Interviewer: The target is a bacterial TetR family transcriptional regulator: MGVLADTARTRLQQAAVDLFGERGFDSTTAAEIAARAGVTERTFFRHFADKREVLFDGQAVLLEALLAAIDDIPPDAPPLGTLFRAFRSVCPLLDANRPFSEPRQAVISATPALQERELAKTAALAAALAQALRARGVPDDRAAFAAQIGMAVFAHVTVDWLEKSEPGLTDRLDRAEQDLKTLL

The starting binder is a nanobody: QVQLVESGGGSVQAGGSLRLSCAASGSNFVFLRMGWYRQAPGKQRELVAAINSAGDAKYADFVKGRFTISRDNAKNTVYLQMNSLKPEDTAVYYCKAKAVNIKEFHRIYDYWGQGTQVTVSS

The two are predicted to dock like this:
């Protein structure tokens, strides 16, 4: 069942990215973001803990999609290969979100505090993927290793993809997986 | 609004074949995983096969190589080729899709079709 789409959340995200690009992150308040989005500041804080978190809202959906993909892969598949298959399966989601992700990345790249938050979110995602691999019987050290390597590659590939129009994300992931094999 | 429309069901003799199709429609959605479940009278709905956008497929153990799932991402359509059908394959077959609304990236939704009857005579 679809709950009515919460367009307030989407309007807040777009307003935040626009204002951060116009004025800078530090110069923009939650009240200003809410006003631009046509909602109250109370509504802003109902959706987001602070103005940073507006830029990091997609992680839960991404993680849920990755975990679902991992669940479909045979449990005896190699751990890192499992993660790359999961990453490929979410490329359509990342493609669809690209019009938001491009200006978002520009704001993050210009803002050290947001860069630090991005790294923390990437580490949290890696930890969650390691836990998913452990739950499938992968030994602790191997699960942590695969998740950290996989997420580092995925994050790098994604950022590079957002900065350049070609090649597409799936092709970049395929290339990165092959390159990784040759580096070993 | 997402709609899943199944087709290709019907009656067939044991050993025969059927090809099910499910077309997903809905502007503003990304379909991450599509597949087929079945439900025989008095039984629980059970997975038959599913496939994600990357082509990874999962099959229930009872399929034993008899069914093949495939997907056309451009048309958001999933197919189930059912060969060597047995009377125990008789059921209503439901299309299922996991989808994300591209105007709201905070929830994954499950959608179901209306079902299509498959009947296999001995």
């Amino acid at each position: 069942m679809g709950v009515l789409a919460d367009t307030a959340r989407t309007r807040l995200q777009q307003a935040a990215v626009d204002l951060f690009g116009e004025r800078g992150f530090d110069s923009t308040t939650a009240a200003e973001i809410a006003a631009r989005a046509g909602v109250t500041e109370r509504t802003f804080f109902r959706h987001f803990a602070d103005k940073r978190e507006v830029l990091f809202d997609g992680q839960a959906v991404l993680l849920e999609a990755l975990l679902a993909a991992i669940d479909d892969i045979p449990p005896d598949a190699p751990p890192l290969g499992t993660l790359f298959r999961a990453f490929r399966s979410v490329c359509p989601l990342l493609d669809a979100n690209r019009p938001f992700s491009e200006p978002r990345q520009a704001v993050i790249s210009a803002t050290p505090a947001l860069q630090e938050r991005e790294l923390a979110k990437t580490a949290a995602l890696a930890a969650a993927l390691a836990q998913a691999l452990r739950a499938r019987g992968v030994p602790d050290d191997r699960a942590a290793f695969a998740a950290q390597i996989g997420m580092a590659v995925f994050a790098h590939v994604t950022v590079d993809w957002l900065e350049k129009s070609e090649p597409g994300l799936t092709d970049r992931l395929d290339r990165a997986e092959q390159d990784l094999k040759t580096l070993l | 609004q997402v709609q899943l429309v199944e087709s290709g069901g019907g009656s067939v003799q044991a050993g025969g074949s059927l090809r099910l199709s499910c077309a997903a429609s809905g502007s503003n959605f990304v379909f991450l995983r599509m597949g087929w479940y079945r439900q025989a009278p008095g039984k629980q709905r059970e997975l038959v096969a599913a496939i994600n956008s990357a082509g990874d497929a999962k099959y229930a153990d009872f399929v034993k190589g008899r069914f093949t799932i495939s997907r056309d991402n451009a048309k958001n359509t999933v197919y189930l080729q059912m060969n060597s059908l047995k009377p125990e394959d008789t059921a209503v077959y439901y299309c299922k899709a996991k989808a994300v609304n591209i105007k709201e990236f905070h929830r994954i939704y499950d959608y179901w079709g209306q079902g299509t009857q498959v009947t296999v005579s001995s």

With residues numbered sequentially along each chain, not by an antibody scheme, where does it sit?

Designer: On a mostly helical surface. The target offers a hydrophobic patch around Val61, Pro92, Leu93 and Ala96, charged residues such as Asp72 and Arg85, and an N-terminal stretch around Thr10. All three CDR loops make contact. The structures and binding changes are computed predictions, not measurements.

Interviewer: Take N52L in the binder's CDR2, where Asn52 rests against the target's Ser89.

Designer: Predicted binding is much weaker. The mutant has no reliable docked position, so there are no new contacts to read. Leucine is similar in size but lacks the polar amide, which may matter beside a serine.

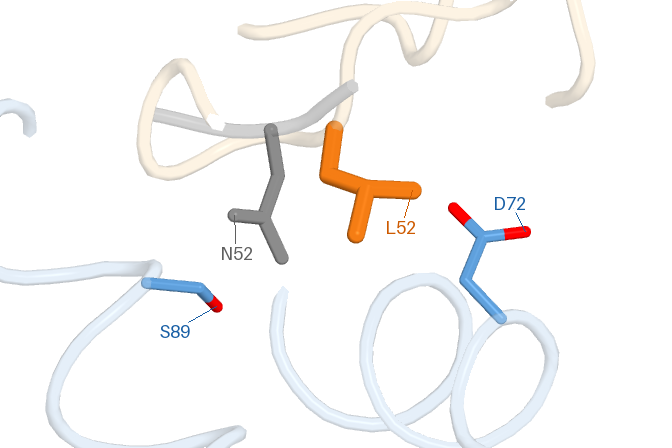
N52L near the target's Asp72 and Ser89, with the old side chain gray, the new one orange and target residues blue. Here and below, any dashes link polar atoms that lie close in one sampled model; the text counts only contacts that most of the models share.

Interviewer: What about S53D with K103R? In CDR2, Ser53 hydrogen-bonds to the backbone of the target's Ser89 and touches Pro92. In CDR3, Lys103 makes a backbone hydrogen bond to the target's Thr10.

Designer: The pair outperforms the start in silico and becomes the best design so far. Asp53 keeps the Pro92 contact but loses the hydrogen bond, while Arg103 keeps the bond to Thr10. That doesn't explain the improvement, and neither mutation can take sole credit.

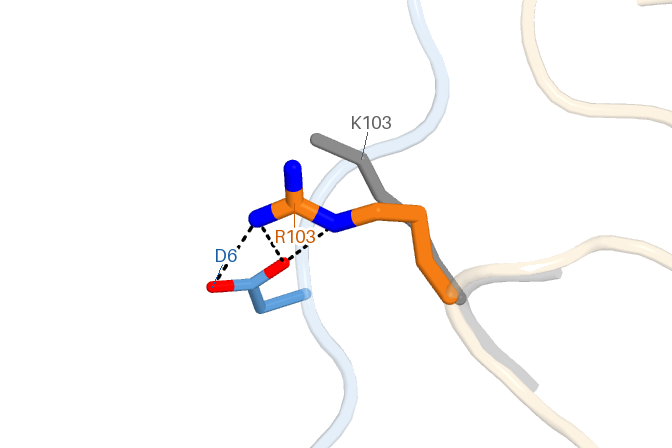
K103R beside the target's Asp6.

Interviewer: On that design, E104D? This CDR3 glutamate only grazes the target's Thr7 and Thr10.

Designer: Predicted affinity rises, making this the best design so far. Asp104 lies loosely against the target's Asp6, Arg9 and Thr10. The shorter side chain may place its negative charge better near Arg9, though no salt bridge appears.

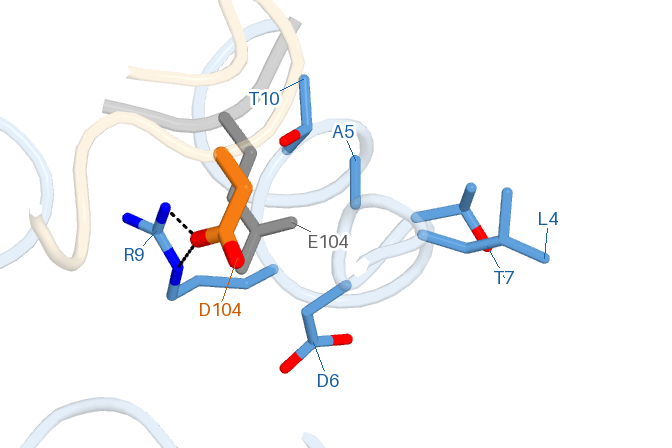
E104D among the target's Asp6, Thr7, Arg9 and Thr10.

Interviewer: R107E reverses a charge in CDR3, where Arg107 just brushes the target's Val61.

Designer: Predicted binding is essentially unchanged, so it isn't kept. Glu107 is equally peripheral, which probably explains the tolerance. Meanwhile, the binder's Arg103 trades its hydrogen bond to the target's Thr10 for a salt bridge with Asp6.

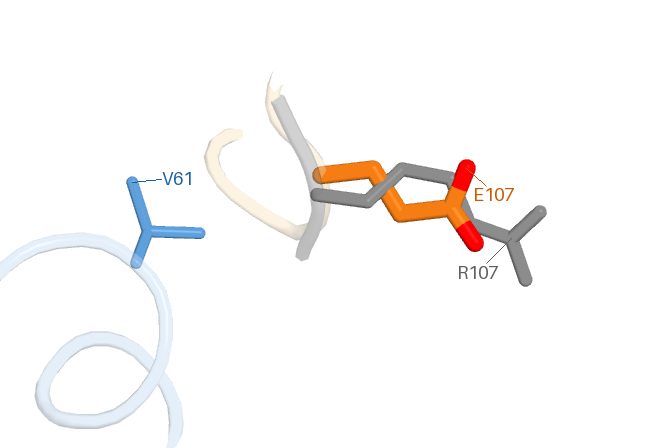
R107E next to the target's Val61.

Interviewer: Suppose R107E, beside the target's Val61, comes with N52S, replacing the asparagine that meets its Ser89.

Designer: That brings a large predicted loss. Ser52 only skims the target's Asp72, and Glu107 stays marginal. The binder's Val100 settles against the target's Val61, but Arg103 loses its bond to Thr10. Since R107E alone is neutral, suspicion falls on N52S.

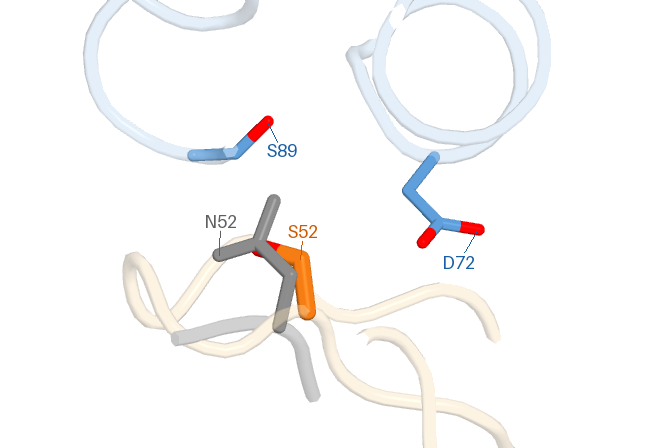
N52S with the target's Asp72 and Ser89.

Interviewer: And N52S alone, at that same contact with the target's Ser89?

Designer: It scores far below the best design so far. Ser52 hardly reaches Ser89, although the binder's Asp53 now leans on it. This isolates the mutation: serine is polar, but apparently too short to replace asparagine here.

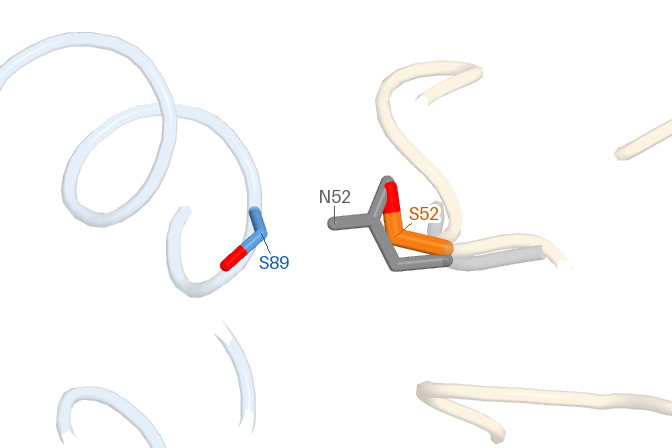
N52S beside the target's Ser89.

Interviewer: Now combine N52S with A57T. Asn52 lies against the target's Ser89, and Ala57, also in CDR2, sits at the fringe of its Asp72.

Designer: Predicted affinity falls sharply. Ser52 and Thr57 both make only glancing contact with Asp72, so the larger threonine seems to replace nothing that is lost. The binder's Arg103 gains a salt bridge to the target's Asp6, without rescuing the mutant.

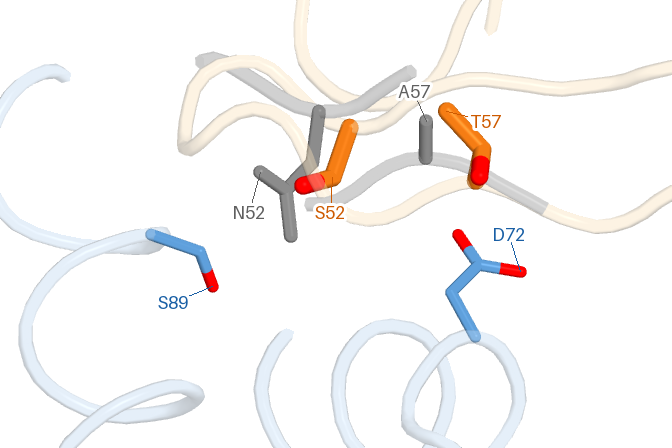
N52S and A57T near the target's Asp72 and Ser89.

Interviewer: How about N52S, D53Y and R107E? On the target, Asn52 meets Ser89, Asp53 meets Pro92, and Arg107 grazes Val61.

Designer: This mutant scores about level with the best design so far, which stays. Ser52 and Glu107 make only faint contacts, but Tyr53 lies across both Ser89 and Pro92. Without D53Y, the same combination shows a large predicted loss, so tyrosine makes up the difference here. Its ring probably covers the proline while supplying contact with Ser89.

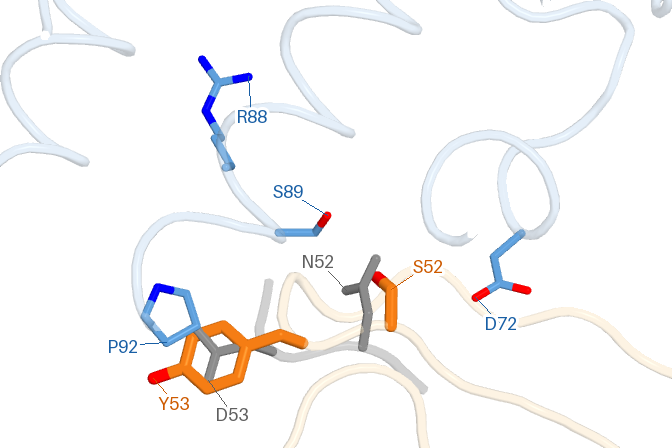
D53Y and N52S with the target's Asp72, Ser89 and Pro92.

Interviewer: Consider D56Y with D104K. Asp56, in CDR2, touches the target's Ile73 and forms a salt bridge with Arg85. Asp104 sits lightly by the target's Asp6, Arg9 and Thr10.

Designer: The mutant underperforms heavily in silico, and its placement is uncertain. Tyrosine cannot make that salt bridge, and lysine would put positive charge near Arg9. Either could be responsible.

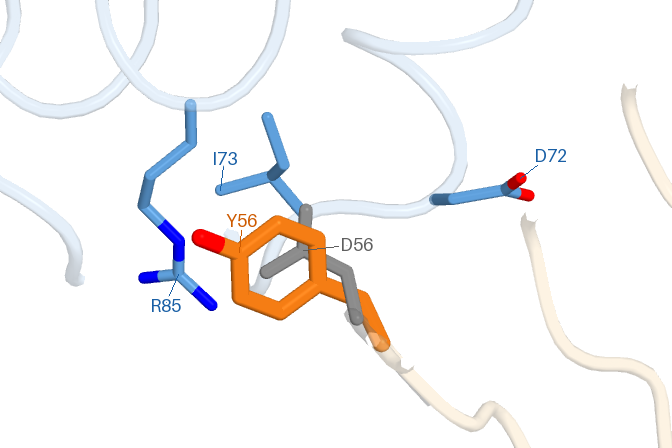
D56Y near the target's Asp72, Ile73 and Arg85.

Interviewer: What of N52L with D56E? The asparagine contacts the target's Ser89, and the aspartate its Ile73 and Arg85.

Designer: Predicted binding is far weaker. Glu56 retains the Ile73 contact and the salt bridge, but Leu52 lies against the target's Ala69 and Asp72 instead of Ser89. The binder's Ala54 also loses Ser89, and Arg103 loses its bond to Thr10. N52L is costly alone and could account for this, so glutamate's own effect is unclear.

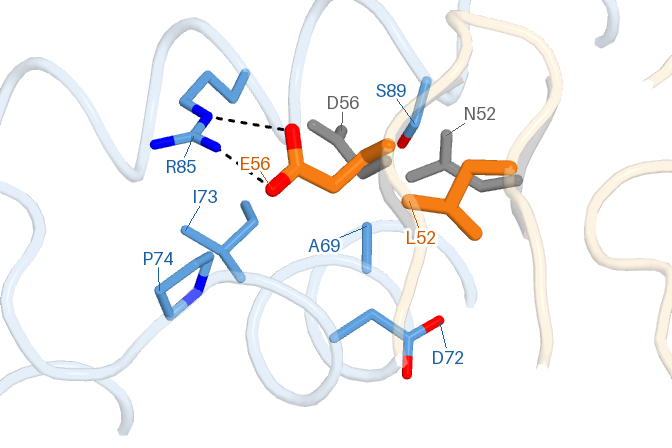
D56E and N52L among the target's Ala69, Asp72, Ile73, Arg85 and Ser89.

Interviewer: Then A54T, D104G and Y109N. Ala54, in CDR2, nestles against the target's Arg88 and Ser89. In CDR3, Asp104 skims the N-terminal stretch and Tyr109 has no lasting target contact.

Designer: A large predicted loss, with no dependable model of the complex. Threonine might crowd alanine's spot, glycine might loosen CDR3, or Tyr109 might support the loop. These can't be separated.

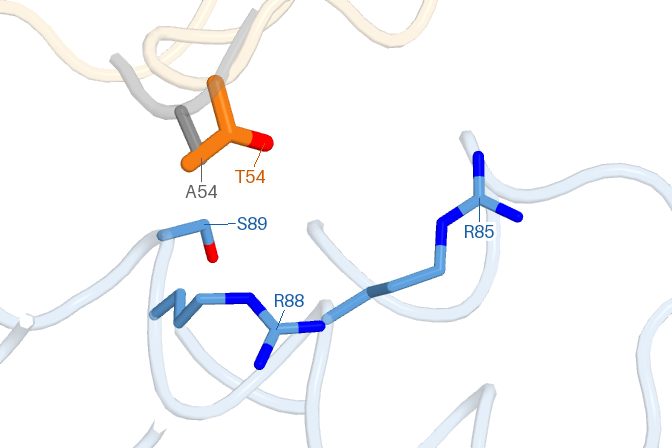
A54T by the target's Arg85, Arg88 and Ser89.

Interviewer: What happens with D104P and F105L? Asp104 is loosely placed near the target's Arg9, while its CDR3 neighbor Phe105 rests on the target's Ala96 and Asn97.

Designer: The mutant scores below the best design so far. Pro104 contacts the target's Thr10 and Gln13, and Leu105 its Val61, Leu93 and Asn97, while the binder's Asn52 loses Ser89. Those new contacts may not repay the loss of a charge and an aromatic ring, or proline may distort the loop.

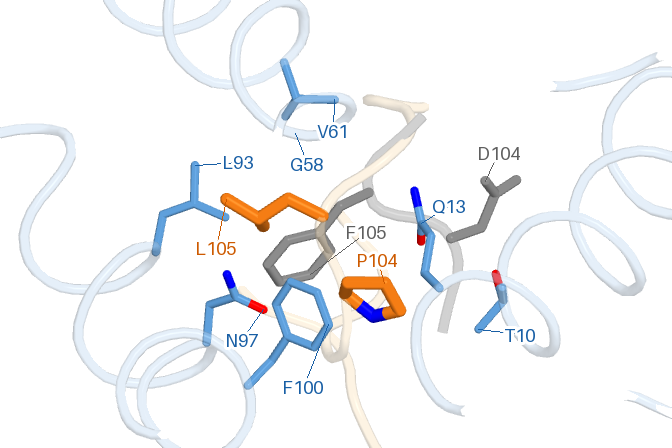
F105L and D104P with the target's Thr10, Gln13, Val61, Leu93 and Asn97.

Interviewer: And D56T with F105P? Asp56 pairs with the target's Arg85, and Phe105 covers its Ala96 and Asn97.

Designer: Predicted affinity falls steeply, and no trustworthy binding arrangement emerges. Threonine removes the negative charge, while proline removes the aromatic ring and restricts the backbone. Both are plausible causes.

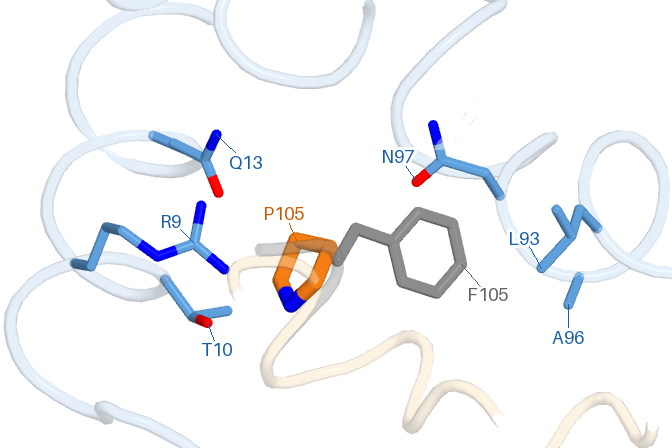
F105P, overlaid on the earlier design's pose, near the target's Leu93, Ala96 and Asn97.

Interviewer: Take D53Y, R103K and R107E together. On the target, Asp53 touches Pro92, Arg103 has its backbone bond to Thr10, and Arg107 brushes Val61.

Designer: That is a predicted gain, and all three carry forward in the new best design so far. Tyr53 spans Ser89 and Pro92. Lys103 keeps the Thr10 bond while lying against the target's Asp6 and forming a salt bridge with it. Glu107 remains peripheral. Earlier comparisons suggest tyrosine contributes, but this mutant doesn't apportion the credit.

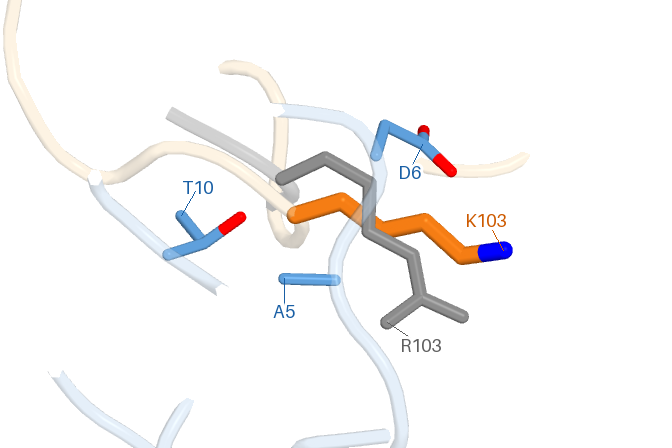
R103K with the target's Ala5, Asp6 and Thr10.

Interviewer: From there, N52S, A57T and K103R? On the target, Asn52 meets Ser89, Ala57 grazes Asp72, and Lys103 holds Asp6 and Thr10.

Designer: Predicted binding is much weaker. Ser52 and Thr57 make only slight contact, and Arg103 moves to the target's Leu4, giving up both the salt bridge and the hydrogen bond. The binder appears to lose its hold in two places at once.

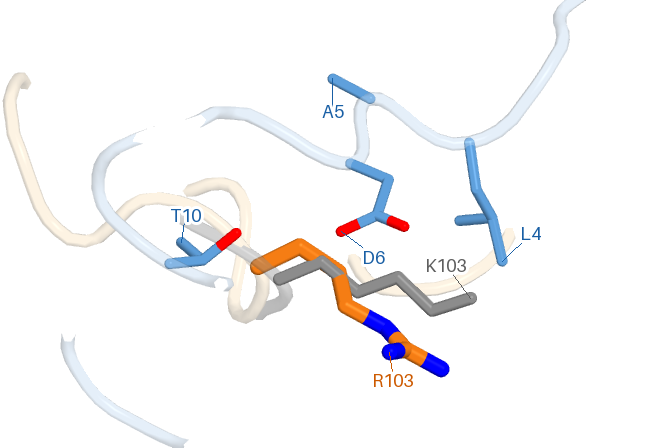
K103R near the target's Leu4, Asp6 and Thr10.

Interviewer: In CDR1, what does R33F do? Arg33 lies against the target's Asp72 and forms a salt bridge with it.

Designer: It underperforms in silico. Phe33 still touches Asp72 but cannot pair with its charge, which suggests that contact alone isn't enough there. The binder's Lys103 also lets go of the target's Asp6.

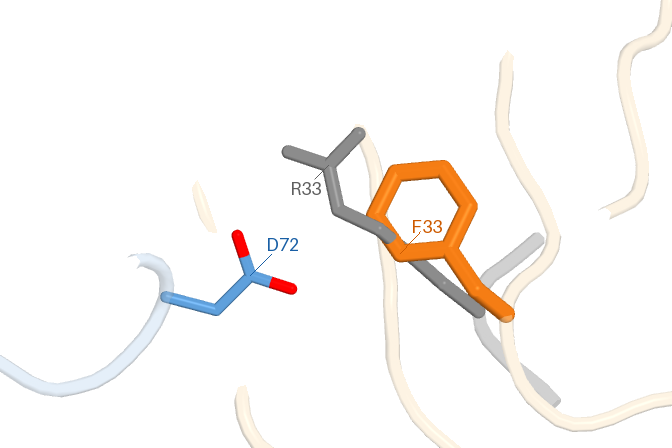
R33F beside the target's Asp72.

Interviewer: What about V30T, L32G and Y53N? In CDR1, Val30 covers the target's Pro92 and Leu93, and Leu32 also meets Leu93. Tyr53 sits on its Ser89 and Pro92.

Designer: The mutant scores far below the best design so far. Thr30 shifts to Leu93 and Ala96, and Gly32 has no stable contact. Asn53 keeps both partners and adds a hydrogen bond to Ser89's backbone. Other contacts reshuffle: the binder's Asn52 loses the target's Ser89, Ala54 loses Arg88, Asp56 gains Asp72, and Lys103 gains Ala5 while packing less against Asp6. Reduced hydrophobic cover is a likely cause, though no single mutation is isolated.

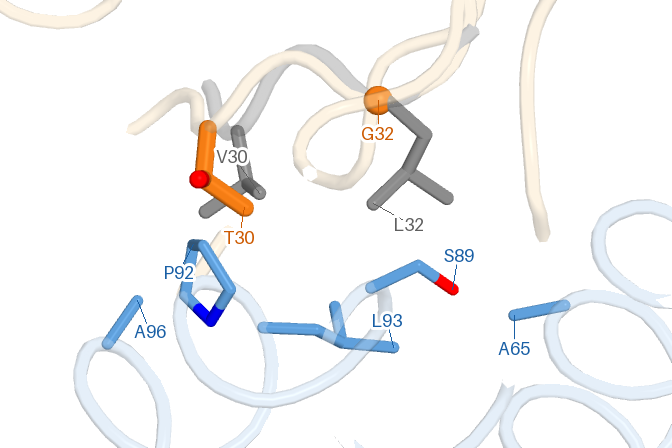
V30T and L32G with the target's Pro92, Leu93 and Ala96.

Interviewer: And N52S with A57T on the Tyr53 design, where Asn52 contacts the target's Ser89 and Ala57 skims its Asp72?

Designer: A predicted loss, though milder than with K103R included. Ser52 and Thr57 again make little contact, and the binder's Lys103 loses the target's Asp6 but retains the Thr10 bond. The comparison favors lysine at 103 in this background, even though arginine was part of an earlier gain.

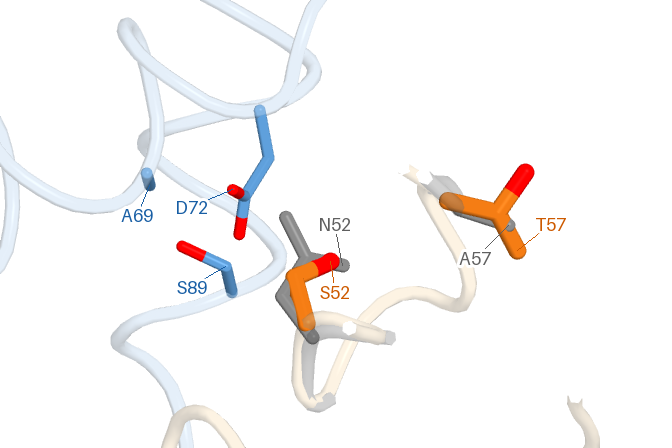
N52S and A57T near the target's Ala69, Asp72 and Ser89.

Interviewer: Which design is best overall?

Designer: The one carrying S53Y, E104D and R107E relative to the start, with position 103 back to lysine. Its predicted binding is far stronger than the starting nanobody's, and its modelled interface is confident.

Its sequence is: QVQLVESGGGSVQAGGSLRLSCAASGSNFVFLRMGWYRQAPGKQRELVAAINYAGDAKYADFVKGRFTISRDNAKNTVYLQMNSLKPEDTAVYYCKAKAVNIKDFHEIYDYWGQGTQVTVSS

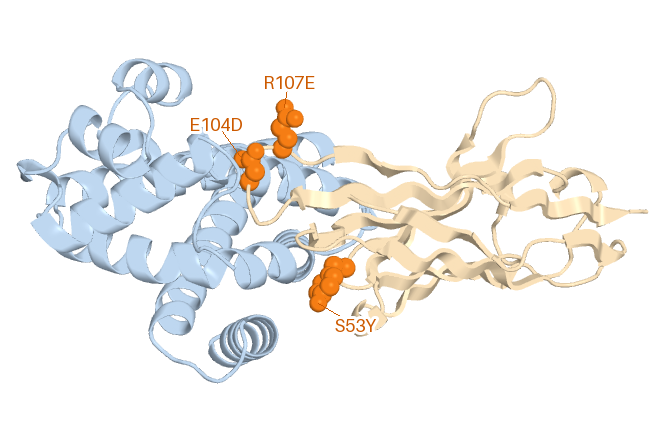
The final complex, with the target pale blue, the binder pale orange and side chains that differ from the start as orange spheres.

Interviewer: So what does this target want from a binder?

Designer: The predictions favor hydrophobic cover flanked by matched charges. The binder's Val30, Leu32, Val100, Ile102, Phe105 and Ile108 cover the target's patch around Val61, Leu93 and Ala96, though none is tested alone. In CDR2, they favor asparagine at 52 against the target's Ser89 and an aromatic tyrosine at 53 across Ser89 and Pro92, with a small alanine at 54 less firmly supported.

For charges, they favor the binder's Arg33 facing the target's Asp72, an acidic residue at 56 facing Arg85, and Lys103 reaching Asp6 while its backbone bonds to Thr10. Aspartate is preferred to glutamate at 104, and 107 tolerates either charge.

They argue against leucine or serine at 52, phenylalanine at 33, and combinations that remove the charge at 56 or strip hydrophobic side chains from the patch. An added contact does not by itself mean stronger predicted binding.